How does a small protein hold on to a surface that is both oily and charged? That was the problem at this site on the acylphosphatase of Pseudovibrio stylochi, where aromatic rings and other nonpolar groups lay among arginines and a glutamate, spread over helices and loops. Covering nonpolar surface usually pays, whereas taking a charge out of water is costly unless it finds a partner.

The target's sequence was: MQAERISISGRVQGVGYRYWFMTQAVRLGLRGWVKNCADGRVEAAIAGPKDACQKMIEAAYVGPRFARVSAIEKLGVINLPEACSQAKDGFQIVG

The starting design, a 79-residue minibinder, was: QNNFEGFSVEDAKKLAKIKDDAVEEIQKLGLSAEEQFELFKKLMRKRVKSERMRKFLIAMFLAGIILMKRSGLKGDELQ

Computed backbone of the complex, before any changes:
Amino acid sequence: MQAERISISGRVQGVGYRYWFMTQAVRLGLRGWVKNCADGRVEAAIAGPKDACQKMIEAAYVGPRFARVSAIEKLGVINLPEACSQAKDGFQIVG
Amino acid sequence: QNNFEGFSVEDAKKLAKIKDDAVEEIQKLGLSAEEQFELFKKLMRKRVKSERMRKFLIAMFLAGIILMKRSGLKGDELQ
């Protein structure tokens, strides 16, 4: 399954962003993952219908109440690991 | 009339700024989460003409509060 990989910059760690992101992704029927990066970014991979992925990116700019997103960059398309494709809800926090 | 405004990345960035500015104002007041939500709704009704965009911002704000309440836990689980 192919996923769009994205990088999310700003005040996005320590504000509940990963849990919030996963909650929205599950509600949109998306598969994939989200993680904190050591440099302070959040990175995610999202797979699903194009409209749902677009809605996820739109929501990601807004974020939960205390997040302040400065940029979202597309990093390209990847194949999801089979473990992610087999996850019960289809979306995981992986770090 | 049926005026569905499509979202775009440009619209999402504008909505994010509206949310960020409102939150910054609200944080200065030392309010409970419930009081923050009520004030946020009031500000969105005043500052955002599109009902769809208003509902979107209100839903995103509420989702963050609900997630925090359901966790009932230390901030490290929300980080």
């Amino acid at each position: 399954m192919q996923a769009e990989r994205i990088s999310i910059s700003g005040r996005v760690q320590g504000v509940g962003y990963r849990y919030w992101f996963m909650t929205q992704a599950v509600r949109l029927g998306l598969r994939g993952w989200v993680k904190n990066c050591a440099d302070g970014r959040v990175e995610a991979a999202i797979a699903g219908p194009k409209d749902a992925c677009q809605k996820m990116i739109e929501a990601a700019y807004v974020g939960p109440r205390f997040a302040r997103v400065s940029a979202i960059e597309k990093l390209g398309v990847i194949n999801l690991p089979e473990a992610c494709s087999q996850a019960k809800d289809g979306f995981q926090i992986v770090g | 009339q049926n005026n569905f405004e499509g979202f775009s990345v440009e619209d999402a960035k504008k909505l994010a700024k509206i949310k960020d500015d409102a939150v910054e104002e609200i944080q200065k007041l030392g309010l409970s989460a419930e009081e923050q939500f009520e004030l946020f709704k009031k500000l969105m009704r005043k500052r955002v003409k599109s009902e769809r965009m208003r509902k979107f911002l209100i839903a995103m704000f509420l989702a963050g509060i609900i997630l925090m309440k359901r966790s009932g836990l230390k901030g490290d689980e929300l980080q």

All structures and outcomes here were computed, with binding predicted from modelled interfaces rather than measured. Each round made replacements in the best design so far, called the reference, and was compared with it.

## Round 1: Ala12 to Arg

For binding to the target, Ala12 to Arg was predicted to be detrimental. In the binder's first helix, Ala12 had rested against the target's Glu58 and Tyr61. Arginine touched both but formed no salt bridge with the glutamate. The binder's Phe56 and Met60 gained contacts, while its Val9, Lys13 and Ala16 all lost Tyr61. The long side chain probably disturbed the helix's fit around that ring, and the starting design remained the reference.

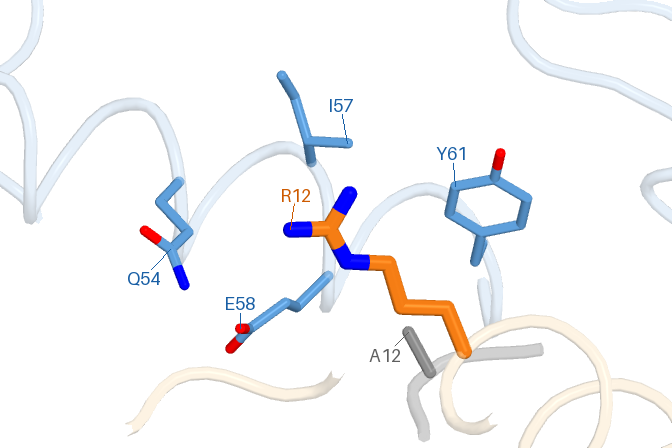
Ala12 to Arg near the target's Glu58 and Tyr61, with the old side chain gray, the new one orange and target residues blue. Dashes in these pictures mark polar contacts in a single prediction; the text counts only contacts that most of the models share.

## Round 2: Ala63 to Thr

The Ala63 to Thr variant's predicted grip on the target was tighter than before. From the third helix, alanine had only grazed the target's Trp20, Gln24 and Arg27. Threonine settled against Trp20 and hydrogen-bonded to the other two, while the binder's Phe4 picked up the target's Lys55. With both a methyl and a hydroxyl, threonine seemed well suited to a spot where a ring met polar groups. This variant became the reference.

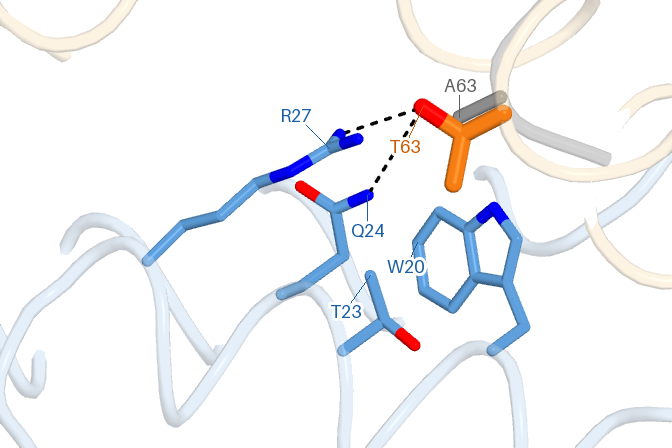
Ala63 to Thr beside the target's Trp20, Thr23, Gln24 and Arg27.

## Round 3: Ala12 to Leu

In the modelled complex, Ala12 to Leu was a strongly affinity-reducing change. Leucine kept alanine's contacts with the target's Glu58 and Tyr61, but the binder's Val9 and Lys13 again lost Tyr61, and Phe4 lost the target's Lys55. A charged and a nonpolar replacement had now both loosened the same patch, which pointed to bulk as the trouble. Alanine stayed.

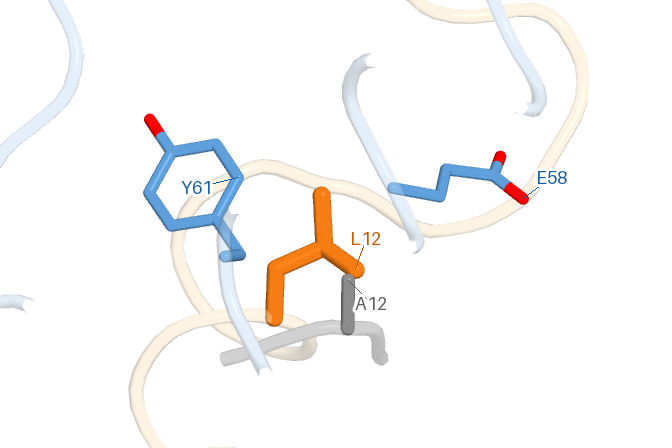
Ala12 to Leu beside the target's Glu58 and Tyr61.

## Round 4: Leu67 to Glu

Predicted binding by the Leu67 to Glu variant trailed that of the reference by a wide margin. Leucine, in the third helix, had lain across the target's Tyr19, Trp20 and Thr23. Glutamate hydrogen-bonded to Thr23 but left both rings. Elsewhere, the binder's Met60 lost a backbone hydrogen bond with Trp20, and Ala16 lost the target's Tyr61. The new bond apparently could not repay these losses, and leucine was kept.

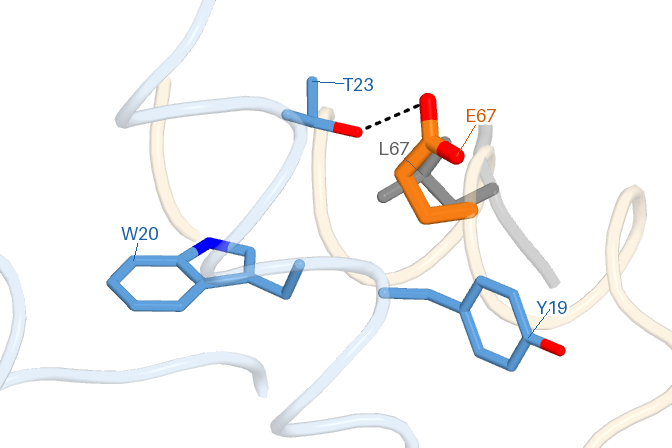
Leu67 to Glu by the target's Tyr19, Trp20 and Thr23.

## Round 5: Ile65 to Asp and Gly75 to Leu

With Ile65 to Asp and Gly75 to Leu, the binder was expected to bind the target less readily. Position 65, in the third helix, exchanged packing against the target's Arg65 for a salt bridge with it. In the binder's tail, leucine reached the target's Val15 and Phe66, where glycine had made no lasting contact. However, the hydrogen bonds from the binder's Met60 to Trp20 and from Thr63 to Arg27 disappeared. Those losses may have outweighed the gains, though neither replacement could be blamed alone. Both were dropped.

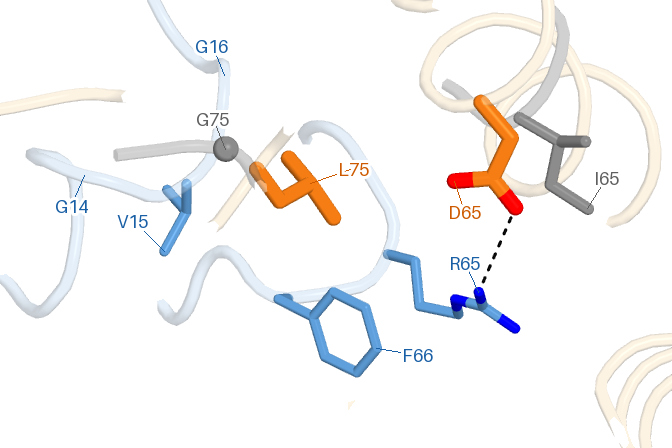
Gly75 to Leu and Ile65 to Asp, with the target's Val15, Arg65 and Phe66.

## Round 6: Ala33 to Asp and Gly64 to Ser

Together, Ala33 to Asp and Gly64 to Ser were computed to be beneficial for binding. Ala33, in the second helix, had scarcely reached the target's Arg65, whereas aspartate formed a salt bridge with it. Gly64, in the third, had only brushed the target's Trp20 and Pro64. Serine nestled against Pro64 and Arg65 and hydrogen-bonded to the arginine's backbone. The pair thus engaged both the charge and the main chain of one loop residue, although the credit could not be divided. Both entered the reference.

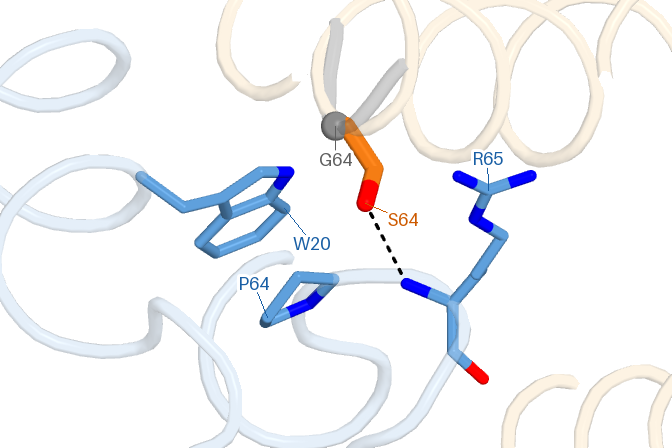
Gly64 to Ser near the target's Trp20, Pro64 and Arg65.

## Round 7: Phe56 to Arg

The Phe56 to Arg variant's modelled grip was no tighter or looser than before. Phenylalanine, in the third helix, had covered the target's Ala59 and Val62. Arginine instead formed a salt bridge with the target's Glu58 and a hydrogen bond to the backbone of Lys55. Polar bonding seemed to substitute about evenly for nonpolar packing, and the reference stood.

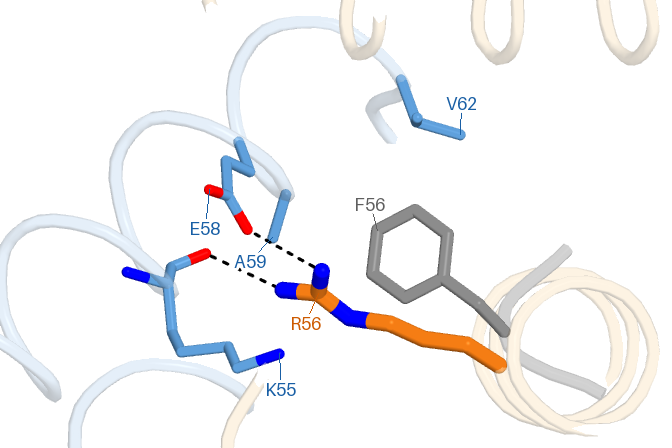
Phe56 to Arg among the target's Lys55, Glu58, Ala59 and Val62.

## Round 8: Ala16 to Gly and Met68 to Ser

Ala16 to Gly with Met68 to Ser was predicted to be an affinity-neutral change. Without its methyl group, position 16 in the first helix largely withdrew from the target's Tyr61 and Val62. Position 68, in the third, only skimmed the target's Arg65 with either side chain. The binder's Lys19 gained contact with that arginine, while Leu67 lost the target's Tyr19. These shifts may have balanced out, and neither replacement was retained.

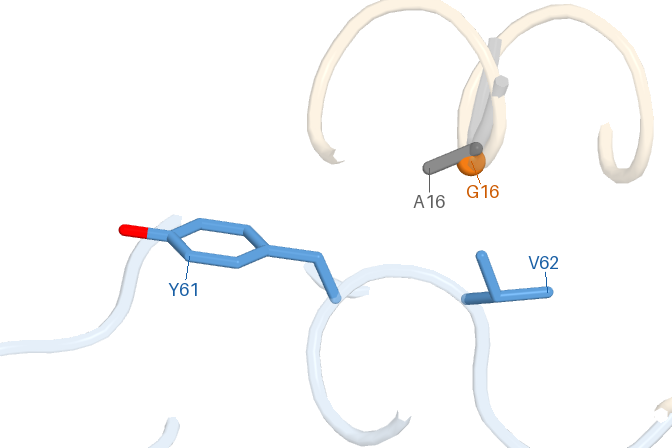
Ala16 to Gly facing the target's Tyr61 and Val62.

## Round 9: Asp33 to Tyr

Computed binding by the Asp33 to Tyr variant fell short of the reference's. Tyrosine leaned on the target's Arg65 but gave up aspartate's salt bridge. The binder's Lys19 gained a hydrogen bond to that arginine's backbone, and Ala16 lost the target's Tyr61. The result suggested that a negative charge served better here than a ring, so aspartate remained.

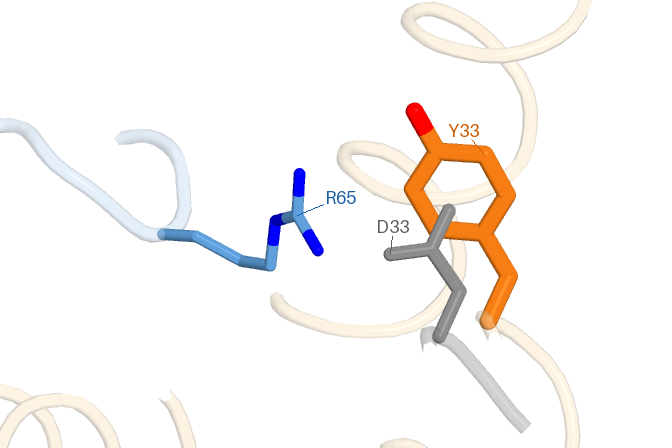
Asp33 to Tyr next to the target's Arg65.

## Round 10: Phe4 to Gln and Arg45 to Lys

Carrying Phe4 to Gln and Arg45 to Lys, the binder was predicted to bind as before. Position 4 lay in the opening loop and position 45 in the second helix. Neither touched the target consistently before or after, which probably explained the indifference. The reference was unchanged.

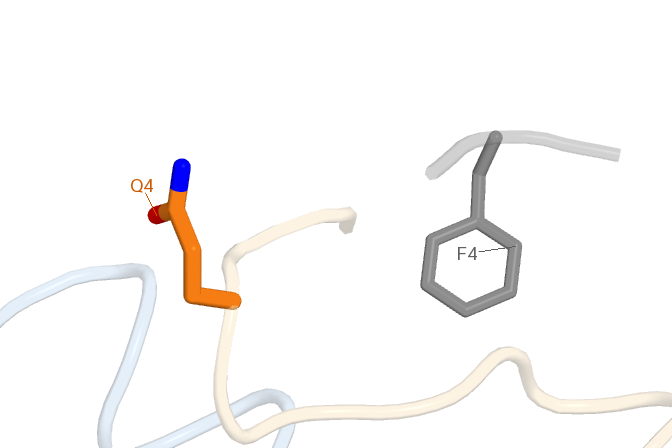
Phe4 to Gln, with the old binder laid onto the new pose and no target residue close enough to draw.

## Round 11: Phe4 to Gln

On its own, Phe4 to Gln was neutral for predicted binding. Glutamine made only a glancing contact with the target's Lys55, where phenylalanine had no steady partner. This made it unlikely that the previous round had concealed opposing effects. The replacement was set aside.

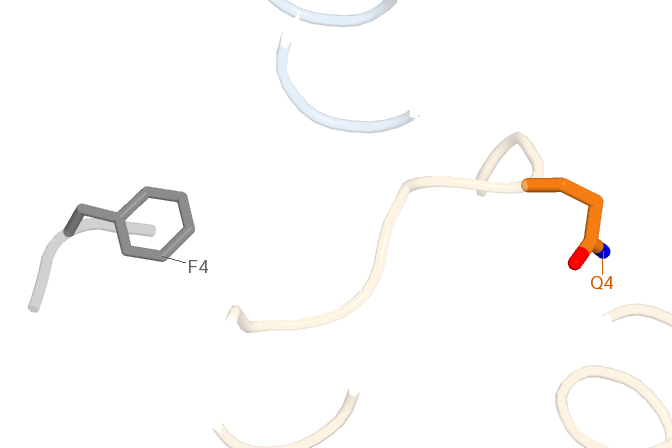
Phe4 to Gln alone, with the old binder overlaid on the new pose and no target residue near enough to show.

## Round 12: Asp76 to Trp

The Asp76 to Trp variant was expected to grip about as tightly as the reference. Aspartate, in the tail, had had no regular partner, while tryptophan lay against the target's Val15. A contact made from a presumably flexible loop may have been worth little, and it was not carried forward.

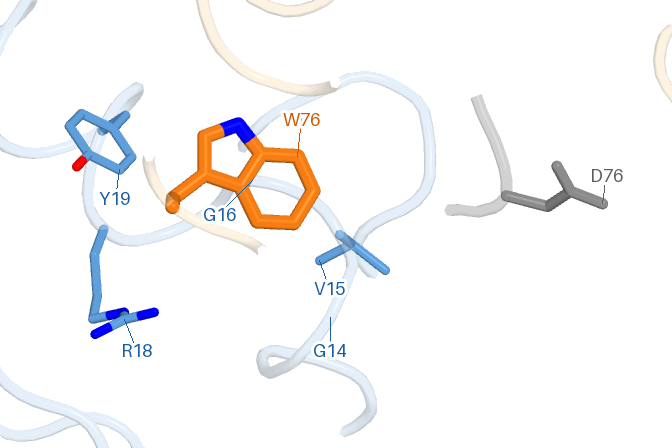
Asp76 to Trp near the target's Gly14, Val15 and Gly16, with the old binder laid onto the new pose.

## Round 13: Glu5 to Lys and Asp20 to Asn

In the model, Glu5 to Lys with Asp20 to Asn left affinity about the same. Position 5, in the opening loop, stayed clear of the target. In the first helix, asparagine kept aspartate's contact with the target's Arg68 and added a backbone hydrogen bond. Aspartate had formed no salt bridge there, so its charge may have been dispensable. Neither replacement was adopted.

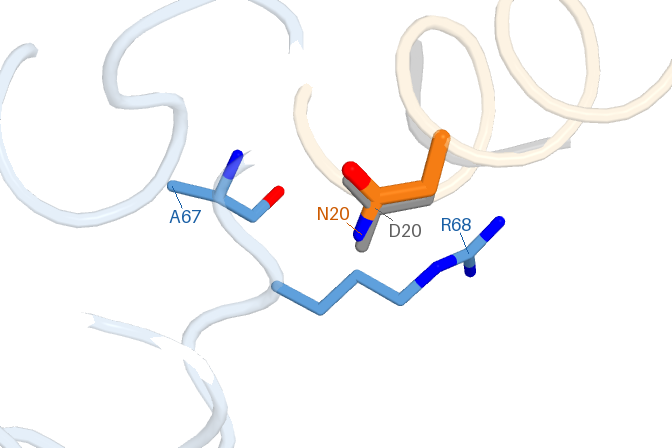
Asp20 to Asn beside the target's Ala67 and Arg68.

## Round 14: Gln79 to Phe

Predicted binding by the Gln79 to Phe variant resembled that of the reference. The terminal glutamine had hovered at the edge of the target's Gly14, Val15, Gly16 and Arg18, and phenylalanine found no stable contact. There was apparently little to lose, and glutamine stayed.

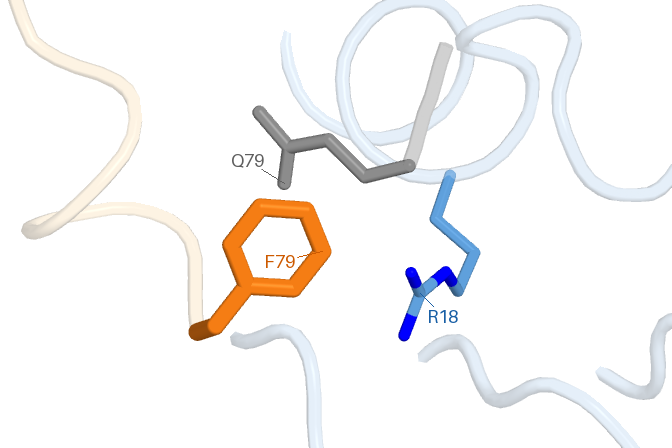
Gln79 to Phe near the target's Arg18, with the old binder overlaid on the new pose.

## Round 15: Met60 to Thr and Leu67 to Asp

With Met60 to Thr and Leu67 to Asp, the binder was computed to bind as readily as before. Both sat in the third helix. Threonine still touched the target's Trp20 but gave up methionine's backbone hydrogen bond there and its reach to Gln24 and Val62. Aspartate left Trp20, kept the target's Tyr19 and Thr23, and hydrogen-bonded to the latter.

Unlike glutamate in round 4, this acid stayed in touch with Tyr19, which may have mattered. Still, the partner replacement and the reference also differed, and the contacts did not fully explain the tolerance. The pair was not kept.

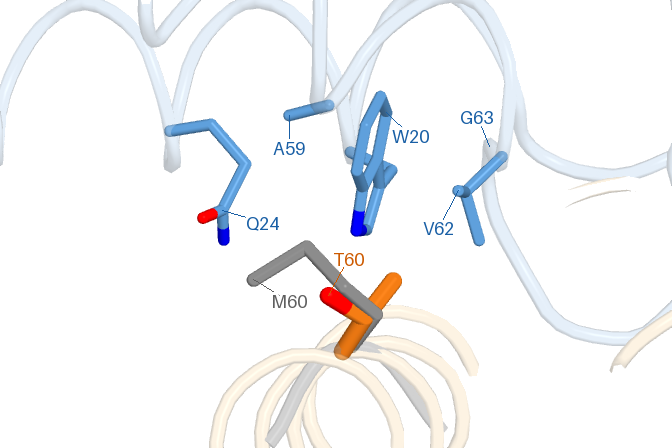
Met60 to Thr among the target's Trp20, Gln24 and Val62.

## Round 16: Ile65 to Asp and Leu78 to Phe

For binding, Ile65 to Asp with Leu78 to Phe was predicted to be detrimental. In the tail, phenylalanine rested on the target's Gly16 and Tyr19, where leucine had just grazed Gly16. Aspartate turned isoleucine's faint contact with the target's Arg65 into a salt bridge, but the binder's Asp33 lost its own. The two acids may have competed for one arginine. Both variants containing Asp65 had fared worse, though it was never tested alone, and this pair was discarded.

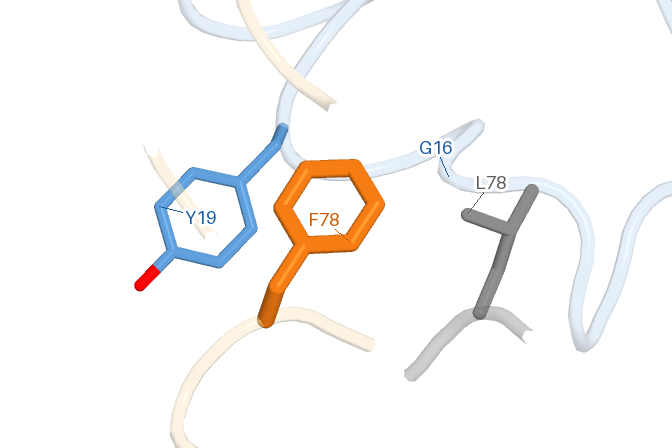
Leu78 to Phe by the target's Gly16 and Tyr19.

## The final design

The best design was the reference from round 6, carrying Ala33 to Asp, Ala63 to Thr and Gly64 to Ser. Its predicted binding was far better than that of the start, and its interface was modelled with confidence.

Its sequence was: QNNFEGFSVEDAKKLAKIKDDAVEEIQKLGLSDEEQFELFKKLMRKRVKSERMRKFLIAMFLTSIILMKRSGLKGDELQ

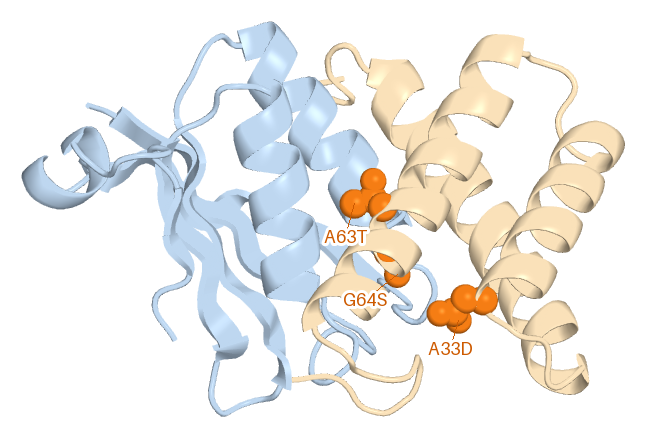
The final complex, with the target pale blue, the binder pale orange and side chains that differ from the start as orange spheres.

## What this target wanted

Along the first helix, the predictions favored a small alanine at position 12, with Val9, Lys13 and Ala16 gathered around the target's Tyr61. The binder's Lys19 bonded to the target's backbone, Val23 and Gln27 met Phe66, and Glu24 paired with Arg68, though none of these four was varied.

At the target's Arg65, they favored an acid at binder position 33, accompanied by a small hydrogen-bonding serine at 64. Around the target's Trp20, they favored threonine at 63, which also reached Arg27. Met60 and Leu67 covered that ring too, although a threonine and aspartate pair was tolerated, and position 56 accepted either phenylalanine or arginine.

The predictions argued against bulk at 12, glutamate at 67, tyrosine at 33 and, less certainly, aspartate at 65. Replacements near the chain ends brought no gain. Overall, they favored modest polar side chains that added bonds while leaving the existing contacts in place.